Scientist: The target is a bacterial enzyme of the catechol 2,3-dioxygenase-like lactoylglutathione lyase family, and the site is a mostly helical patch on its surface. The binder is a nanobody.

Target sequence: MIEGLSHITFITRDLDKMEEVLTTILDAKKIYDSGDRTFSLSKERFFDIGGVWVAIMEGDPLSEKTYNHVAFKMGVDEYDDRLQRIRSLGLEIREGRSRVPGEGQSIYFYDYDNHMFELHSGTLEERLKRYAAG

Starting nanobody: QVQLQESGGGLVQAGGSLRLSCAASGYIPSIISMGWYRQAPGKEREFVAAISSFGSTNYADSVKGRFTISRDNAKNTVYLQMNSLKPEDTAVYYCAAATLLGNKYNMYWGQGTQVTVSS

The two are predicted to dock like this:
């Protein structure tokens, strides 16, 4: 039986830069840092983000930007604060799709390694109710 | 705690240039980004430009191609080179520093410097 999501891993060229993205924008709490040890394929760090295990590993990241992304839930009043944090790190921001009542708000951005992230304030239930209403 | 000191504001003709400076003092290691915001009379403060501690930059669409943010790490100073100035750029320009210390995000502000662009 598959019991859900265990973790997500991102490959980064610079662990310190990626950690700053996760801690500044996603409220990540670091729970493990390999330092110079390589128990895995490369140096790595583990974070807790809203109860999800997120790992970063040193290596060659994505060669191009795509629309493939991971969305993290943010609070309904968080939009302006999170946007300011993303801008402070000089990250590329892409306009989201959510422009109608009942679908929440979204901010899409790329980290330094071409990974797309989304911050989303809506829920699946709200989205399906909106779709069912037409 | 971080203190910010702006300079370089003034009066300039449309099409002219100005260079703003902002020197940071206090607990420098906590600074993850420095930048500029502006506020025109009767308007909300708006983002202009930022540069991260790793050198990555971001610009508001209204200033892209005309403004350049840069930094001098030895002096803990950021600069905003403003070219091709328009009357719409008239505002009080605020230096800002974003800090992250123990997972606490904070924003510190300078007192502002007036930029006036005459037509």
């Amino acid at each position: 039986m598959i019991e859900g999501l265990s973790h997500i891993t991102f490959i980064t060229r610079d662990l310190d830069k990626m950690e700053e993205v996760l801690t500044t924008i996603l409220d990540a709490k670091k729970i493990y840092d390999s330092g110079d040890r390589t128990f895995s394929l490369s140096k790595e760090r583990f974070f807790d983000i809203g109860g999800v295990w997120v790992a970063i590993m040193e290596g060659d990241p994505l060669s191009e930007k795509t629309y493939n992304h991971v969305a993290f839930k943010m609070g309904v009043d968080e939009y302006d604060d999170r946007l300011q944090r993303i801008r402070s790190l000089g990250l590329e921001i892409r306009e989201g799709r959510s422009r109608v009542p009942g679908e929440g708000q979204s901010i899409y951005f790329y980290d330094y390694d071409n990974h797309m992230f989304e911050l989303h304030s809506g829920t699946l239930e709200e989205r399906l109710k909106r779709y069912a209403a037409g | 705690q971080v203190q910010l000191q702006e300079s370089g504001g003034g009066l300039v003709q449309a099409g002219g240039s100005l260079r703003l400076s902002c020197a940071a003092s206090g607990y420098i290691p906590s600074i993850i980004s420095m930048g500029w915001y502006r506020q025109a009379p009767g308007k909300e403060r708006e983002f202009v430009a930022a540069i991260s501690s790793f050198g990555s930059t971001n610009y508001a669409d209204s200033v892209k191609g005309r403004f350049t943010i840069s930094r001098d790490n030895a002096k803990n100073t950021v600069y905003l080179q403003m070219n091709s100035l328009k009357p719409e750029d008239t505002a009080v320009y605020y230096c800002a520093a974003a800090t992250l210390l123990g997972n606490k995000y904070n924003m510190y502000w300078g007192q502002g410097t007036q930029v006036t662009v005459s037509s």

How do they meet?

Colleague: Nothing here is measured, as structures and outcomes alike are predictions. Numbering is sequential along each chain, with no antibody scheme. The nanobody's three CDR loops and framework Phe47 face two stretches of the target, roughly Asp16 to Thr24 and Asp81 to Gly90, with target Tyr112 alongside.

Scientist: The first candidate has alanine in place of Thr57, in CDR2. What happens?

Colleague: Predicted binding is essentially unchanged. Either residue only grazes target Gly90. Neighboring binder Asn58 loses a hydrogen bond to the backbone of target Leu91 but gains contact with target Arg87. The starting design remains the current lead.

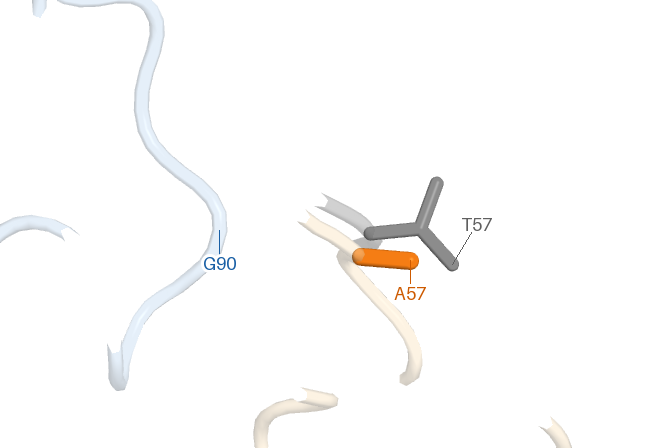
Alanine in place of Thr57 near target Gly90, with the old side chain gray, the new one orange and target residues blue. The close-ups each come from a single predicted structure, whose polar contacts are dashed; the discussion ignores those that don't recur across predictions.

Scientist: What about serine in place of Phe54 and asparagine in place of Ser56 in CDR2, with serine in place of Met107 in CDR3?

Colleague: The combination is predicted to be harmful. In the current lead, Phe54 rests against target Asp16, Lys17 and Glu20, Ser56 brushes target Leu89, Gly90 and Tyr112, and Met107 lies on target Gln84. This candidate cannot be placed reliably, and no single mutation can be blamed.

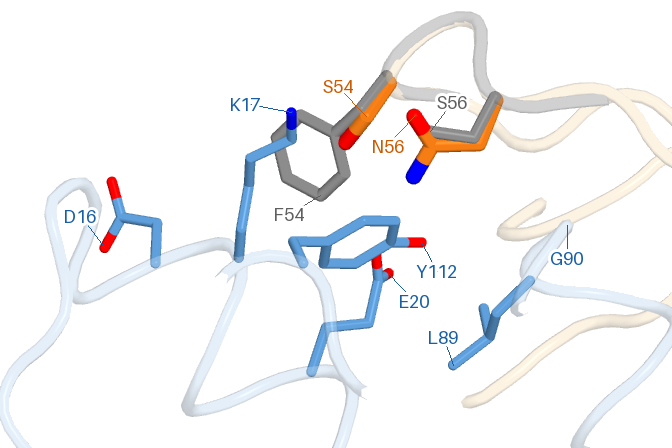
Serine in place of Phe54 and asparagine in place of Ser56, overlaid on the lead's pose near target Asp16, Lys17, Glu20 and Tyr112.

Scientist: And glutamine in place of Phe54, alone?

Colleague: That is expected to reduce affinity, and the nanobody's position becomes uncertain. The ring probably covers the carbon portions of the charged target side chains, which flexible, polar glutamine would do poorly.

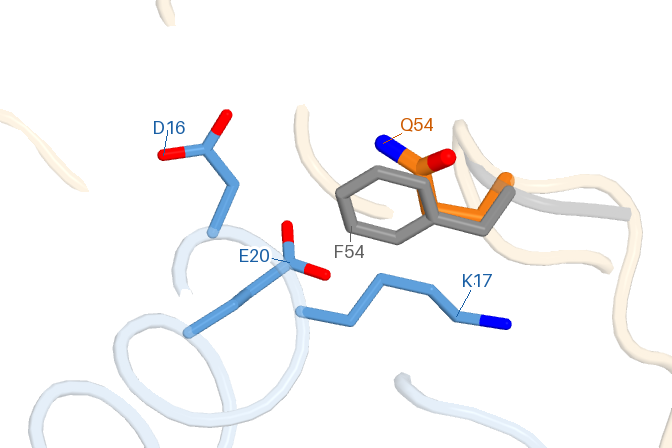
Glutamine in place of Phe54, with target Asp16, Lys17 and Glu20.

Scientist: Suppose CDR2 takes lysine in place of Ser53, arginine in place of Phe54 and isoleucine in place of Ser56.

Colleague: Predicted binding is reduced. Ser53 lightly touches target Glu20, so positive charges might seem suitable here. However, the ring is removed too, and no dependable arrangement emerges to show new contacts.

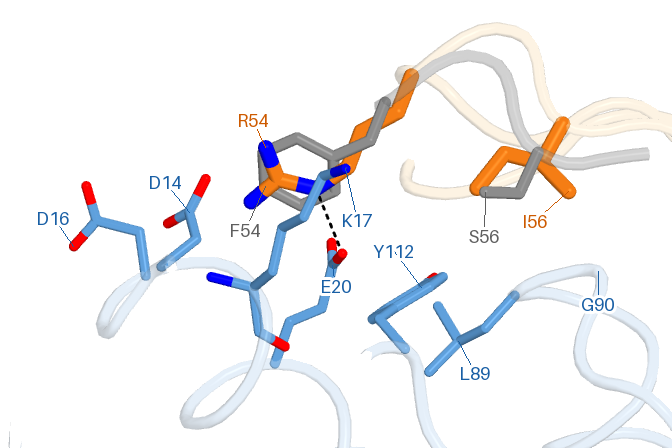
Arginine in place of Phe54 and isoleucine in place of Ser56, near target Asp16, Lys17, Glu20 and Tyr112.

Scientist: How does isoleucine in place of Met107 fare?

Colleague: It is predicted to be harmless, though it is not kept. The shorter, branched side chain hardly reaches target Gln84, suggesting that methionine's contact there contributes little.

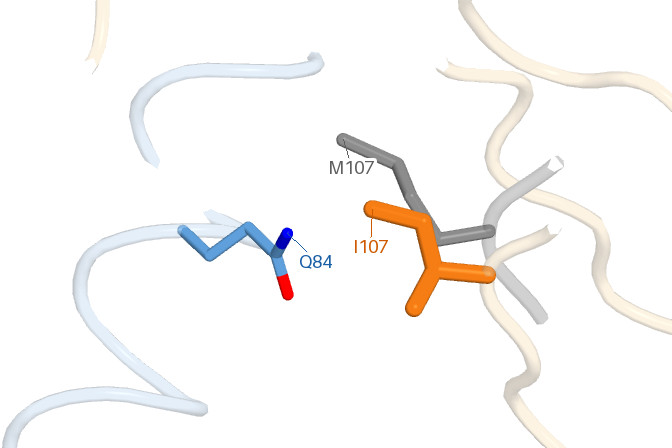
Isoleucine in place of Met107, beside target Gln84.

Scientist: In CDR1, what about aspartate in place of Ser33?

Colleague: It is computed to be unfavorable. Serine sits against target Ser88 and hydrogen-bonds to its backbone, whereas this candidate has no trustworthy placement. A larger, charged group may be hard to bury there.

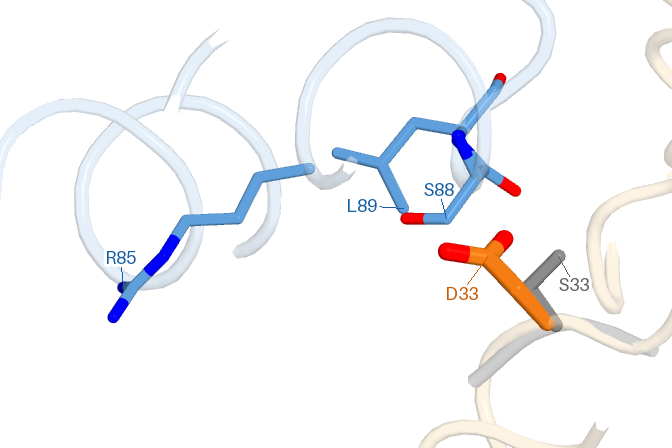
Aspartate in place of Ser33, overlaid on the lead's pose near target Arg85, Ser88 and Leu89.

Scientist: Take glutamine in place of Ala50 in CDR2, plus glutamate in place of Asn103 and glutamine in place of Tyr105 in CDR3.

Colleague: Together they are expected to reduce affinity. In the current lead, Ala50 skims target Arg87 and Ser88, Asn103 skims target Ala28 and Lys29, and Tyr105 lies against target Thr24 and Arg85. Losing the tyrosine may matter, but it is not changed alone, and the new contacts are uncertain.

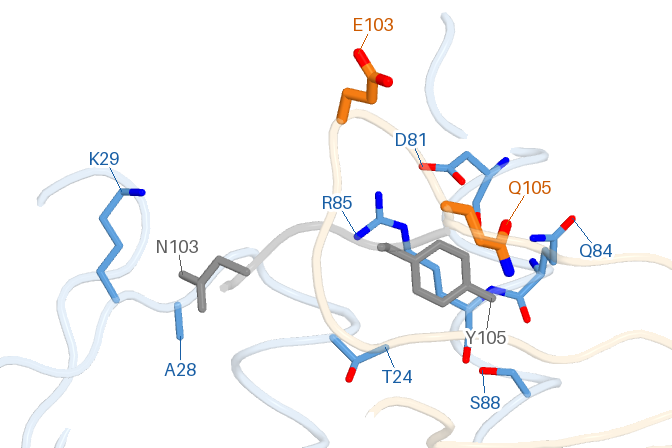
Glutamate in place of Asn103 and glutamine in place of Tyr105, overlaid on the lead's pose near target Thr24, Ala28, Lys29 and Arg85.

Scientist: What does isoleucine in place of Phe54 do?

Colleague: It is predicted to be harmful, leaving no well-defined complex. Hydrophobicity alone apparently cannot replace the flat ring against target Asp16, Lys17 and Glu20.

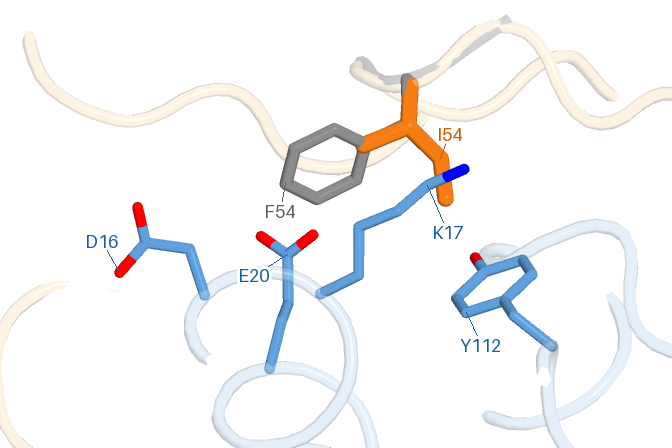
Isoleucine in place of Phe54, overlaid on the lead's pose near target Asp16, Lys17, Glu20 and Tyr112.

Scientist: And serine in place of Phe54, by itself?

Colleague: Predicted binding is reduced, and the placement is unreliable. Serine presumably covers too little of the helix. This mutation could therefore suffice to explain the earlier combination containing it.

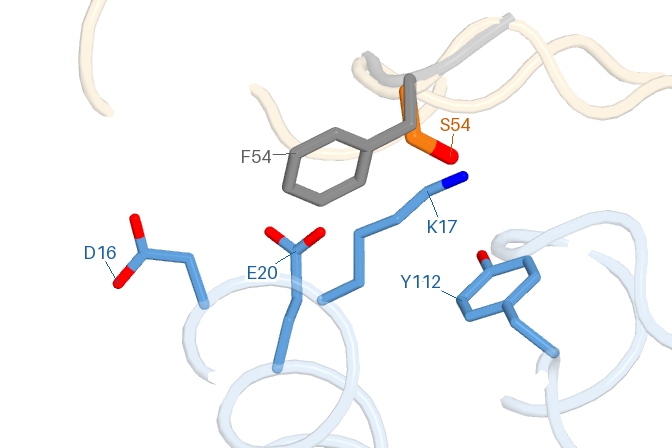
Serine in place of Phe54, overlaid on the lead's pose near target Asp16, Lys17, Glu20 and Tyr112.

Scientist: What about glycine in place of Asn58, in CDR2?

Colleague: Predicted binding is greatly improved, and this becomes the current lead. Asparagine lies against target Gly90 and hydrogen-bonds to the Leu91 backbone. Glycine loses that bond and only grazes Gly90, while binder Ala50 settles onto target Ser88. These contacts hardly explain so large a gain, though removing the side chain may let the nanobody seat better.

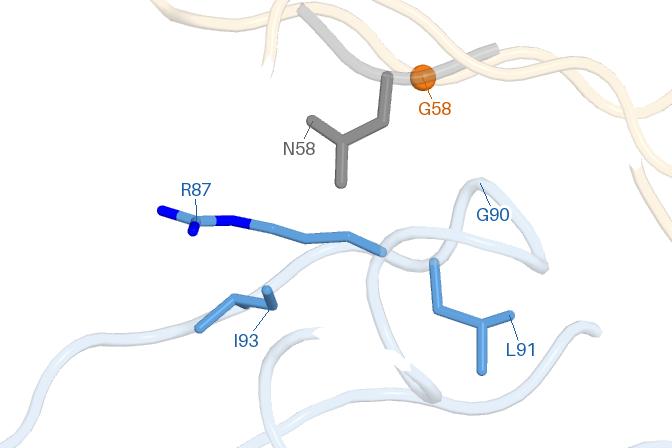
Glycine in place of Asn58, with target Arg87, Gly90, Leu91 and Ile93.

Scientist: On that background, how does alanine in place of Phe54 fare?

Colleague: It is computed to be strongly unfavorable, with no convincing fit to the target. A methyl group probably cannot span the surface that the ring covers.

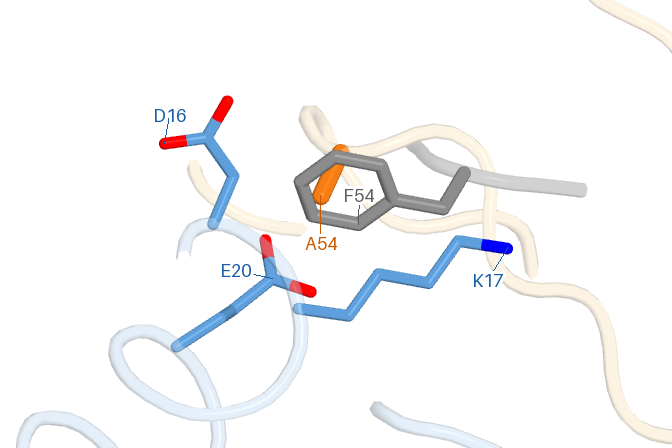
Alanine in place of Phe54, with target Asp16, Lys17 and Glu20.

Scientist: And aspartate in place of Ser56?

Colleague: That is expected to enhance affinity, and it joins Gly58 in the current lead. Aspartate keeps serine's contact with target Tyr112 and adds a salt bridge to target Lys17. That pairing of opposite charges is the likely benefit.

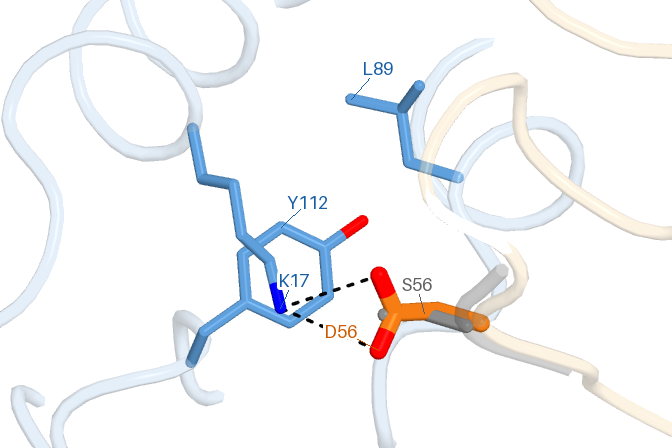
Aspartate in place of Ser56, with target Lys17, Leu89 and Tyr112.

Scientist: Consider methionine in place of Phe54, alanine in place of Gly58 and aspartate in place of Met107.

Colleague: Predicted binding is sharply reduced, and the new contacts cannot be assigned. The candidate removes the ring, restores a side chain near target Gly90 and puts a charge near target Gln84. Their separate costs are unknown.

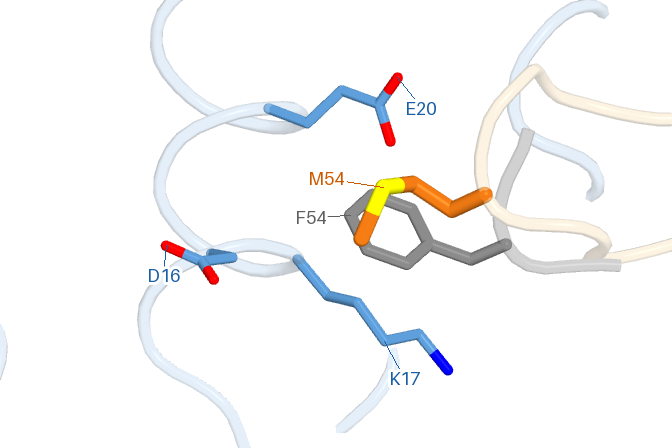
Methionine in place of Phe54, with target Asp16, Lys17 and Glu20.

Scientist: What about valine in place of Ile32 and glycine in place of Ser33 in CDR1, with arginine in place of Ser53?

Colleague: The set is predicted to be helpful, and all three enter the current lead. Valine keeps isoleucine's contact with target Glu20 but trades target Thr24 for Leu89. Glycine gives up the hydrogen bond to target Ser88. Arginine lies along Glu20, which serine scarcely reaches, and forms a salt bridge with it. That bridge plausibly helps, but the credit belongs to the group.

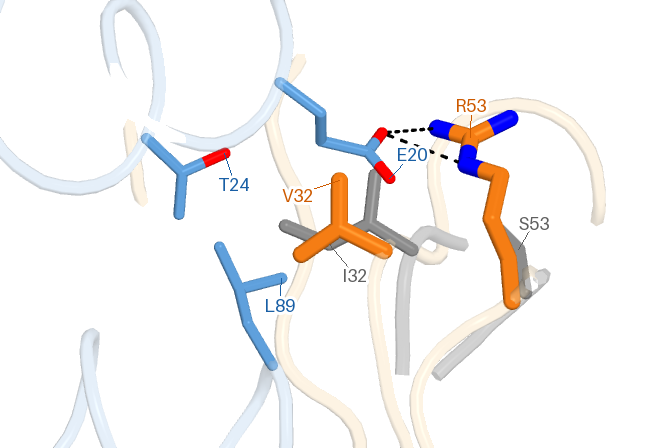
Valine in place of Ile32 and arginine in place of Ser53, with target Glu20, Thr24 and Leu89.

Scientist: And isoleucine in place of Val32, serine in place of Phe54 and asparagine in place of Asp56?

Colleague: This candidate is computed to be unfavorable. Isoleucine adds contact with target Thr24, but serine touches only target Lys17, losing Asp16 and Glu20. Asparagine stays against target Tyr112 and exchanges the salt bridge for hydrogen bonds to the backbone of target Leu89 and Gly90. The losses seem to outweigh the additions.

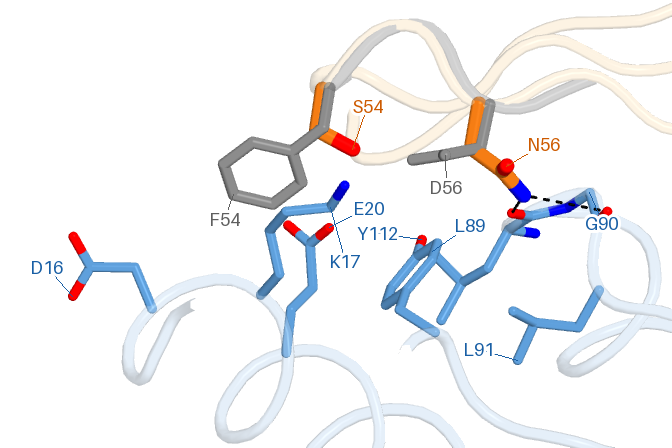
Serine in place of Phe54 and asparagine in place of Asp56, near target Asp16, Lys17, Glu20, Leu89, Gly90 and Tyr112.

Scientist: What does serine in place of Met107 do alone?

Colleague: Predicted binding is about the same, so the current lead keeps methionine. Serine, like isoleucine, gives up most of the contact with target Gln84 at little apparent cost.

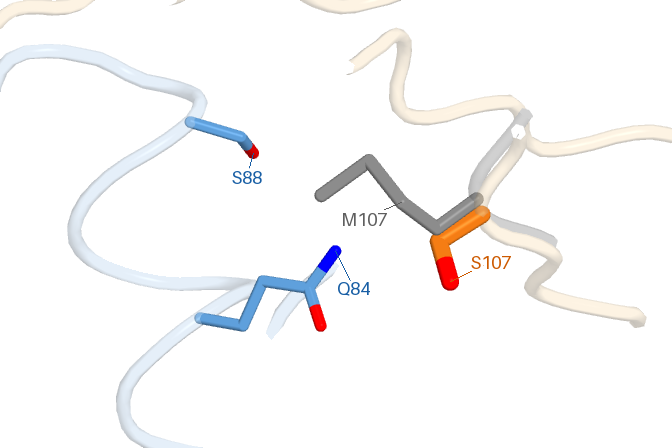
Serine in place of Met107, with target Gln84 and Ser88.

Scientist: Which candidate is best overall?

Colleague: The one carrying Val32, Gly33, Arg53, Asp56 and Gly58. Its predicted binding is greatly improved over the start, and its interface is modelled with confidence.

Final nanobody: QVQLQESGGGLVQAGGSLRLSCAASGYIPSIVGMGWYRQAPGKEREFVAAISRFGDTGYADSVKGRFTISRDNAKNTVYLQMNSLKPEDTAVYYCAAATLLGNKYNMYWGQGTQVTVSS

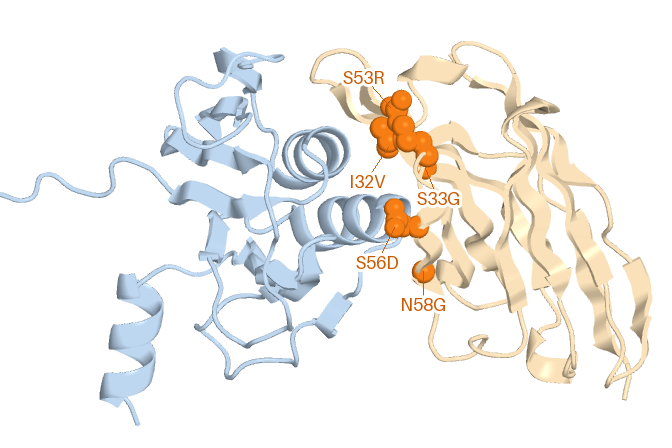
The whole final complex, with the target pale blue, the binder pale orange and side chains that differ from the start as orange spheres.

Scientist: So what does this target want from a binder?

Colleague: The predictions favor a CDR2 with phenylalanine at 54, against target Asp16, Lys17 and Glu20, flanked by complementary charges: Asp56 for target Lys17 and Arg53 for target Glu20. Arg53 is supported only together with the smaller Val32 and Gly33. Glycine at 58 is strongly favored over asparagine.

Elsewhere in the modelled interface, binder Phe47, Ala50 and Ser52 meet target Arg87, Ser88 and Leu89 respectively, while the bulky binder residues Leu100 and Tyr105 cover target Thr23, Thr24 and Arg85. Position 107 tolerates methionine, isoleucine or serine. The predictions argue against aspartate at 33 and against trading the ring at 54 for a small, polar or aliphatic side chain, even though the surface it covers is charged.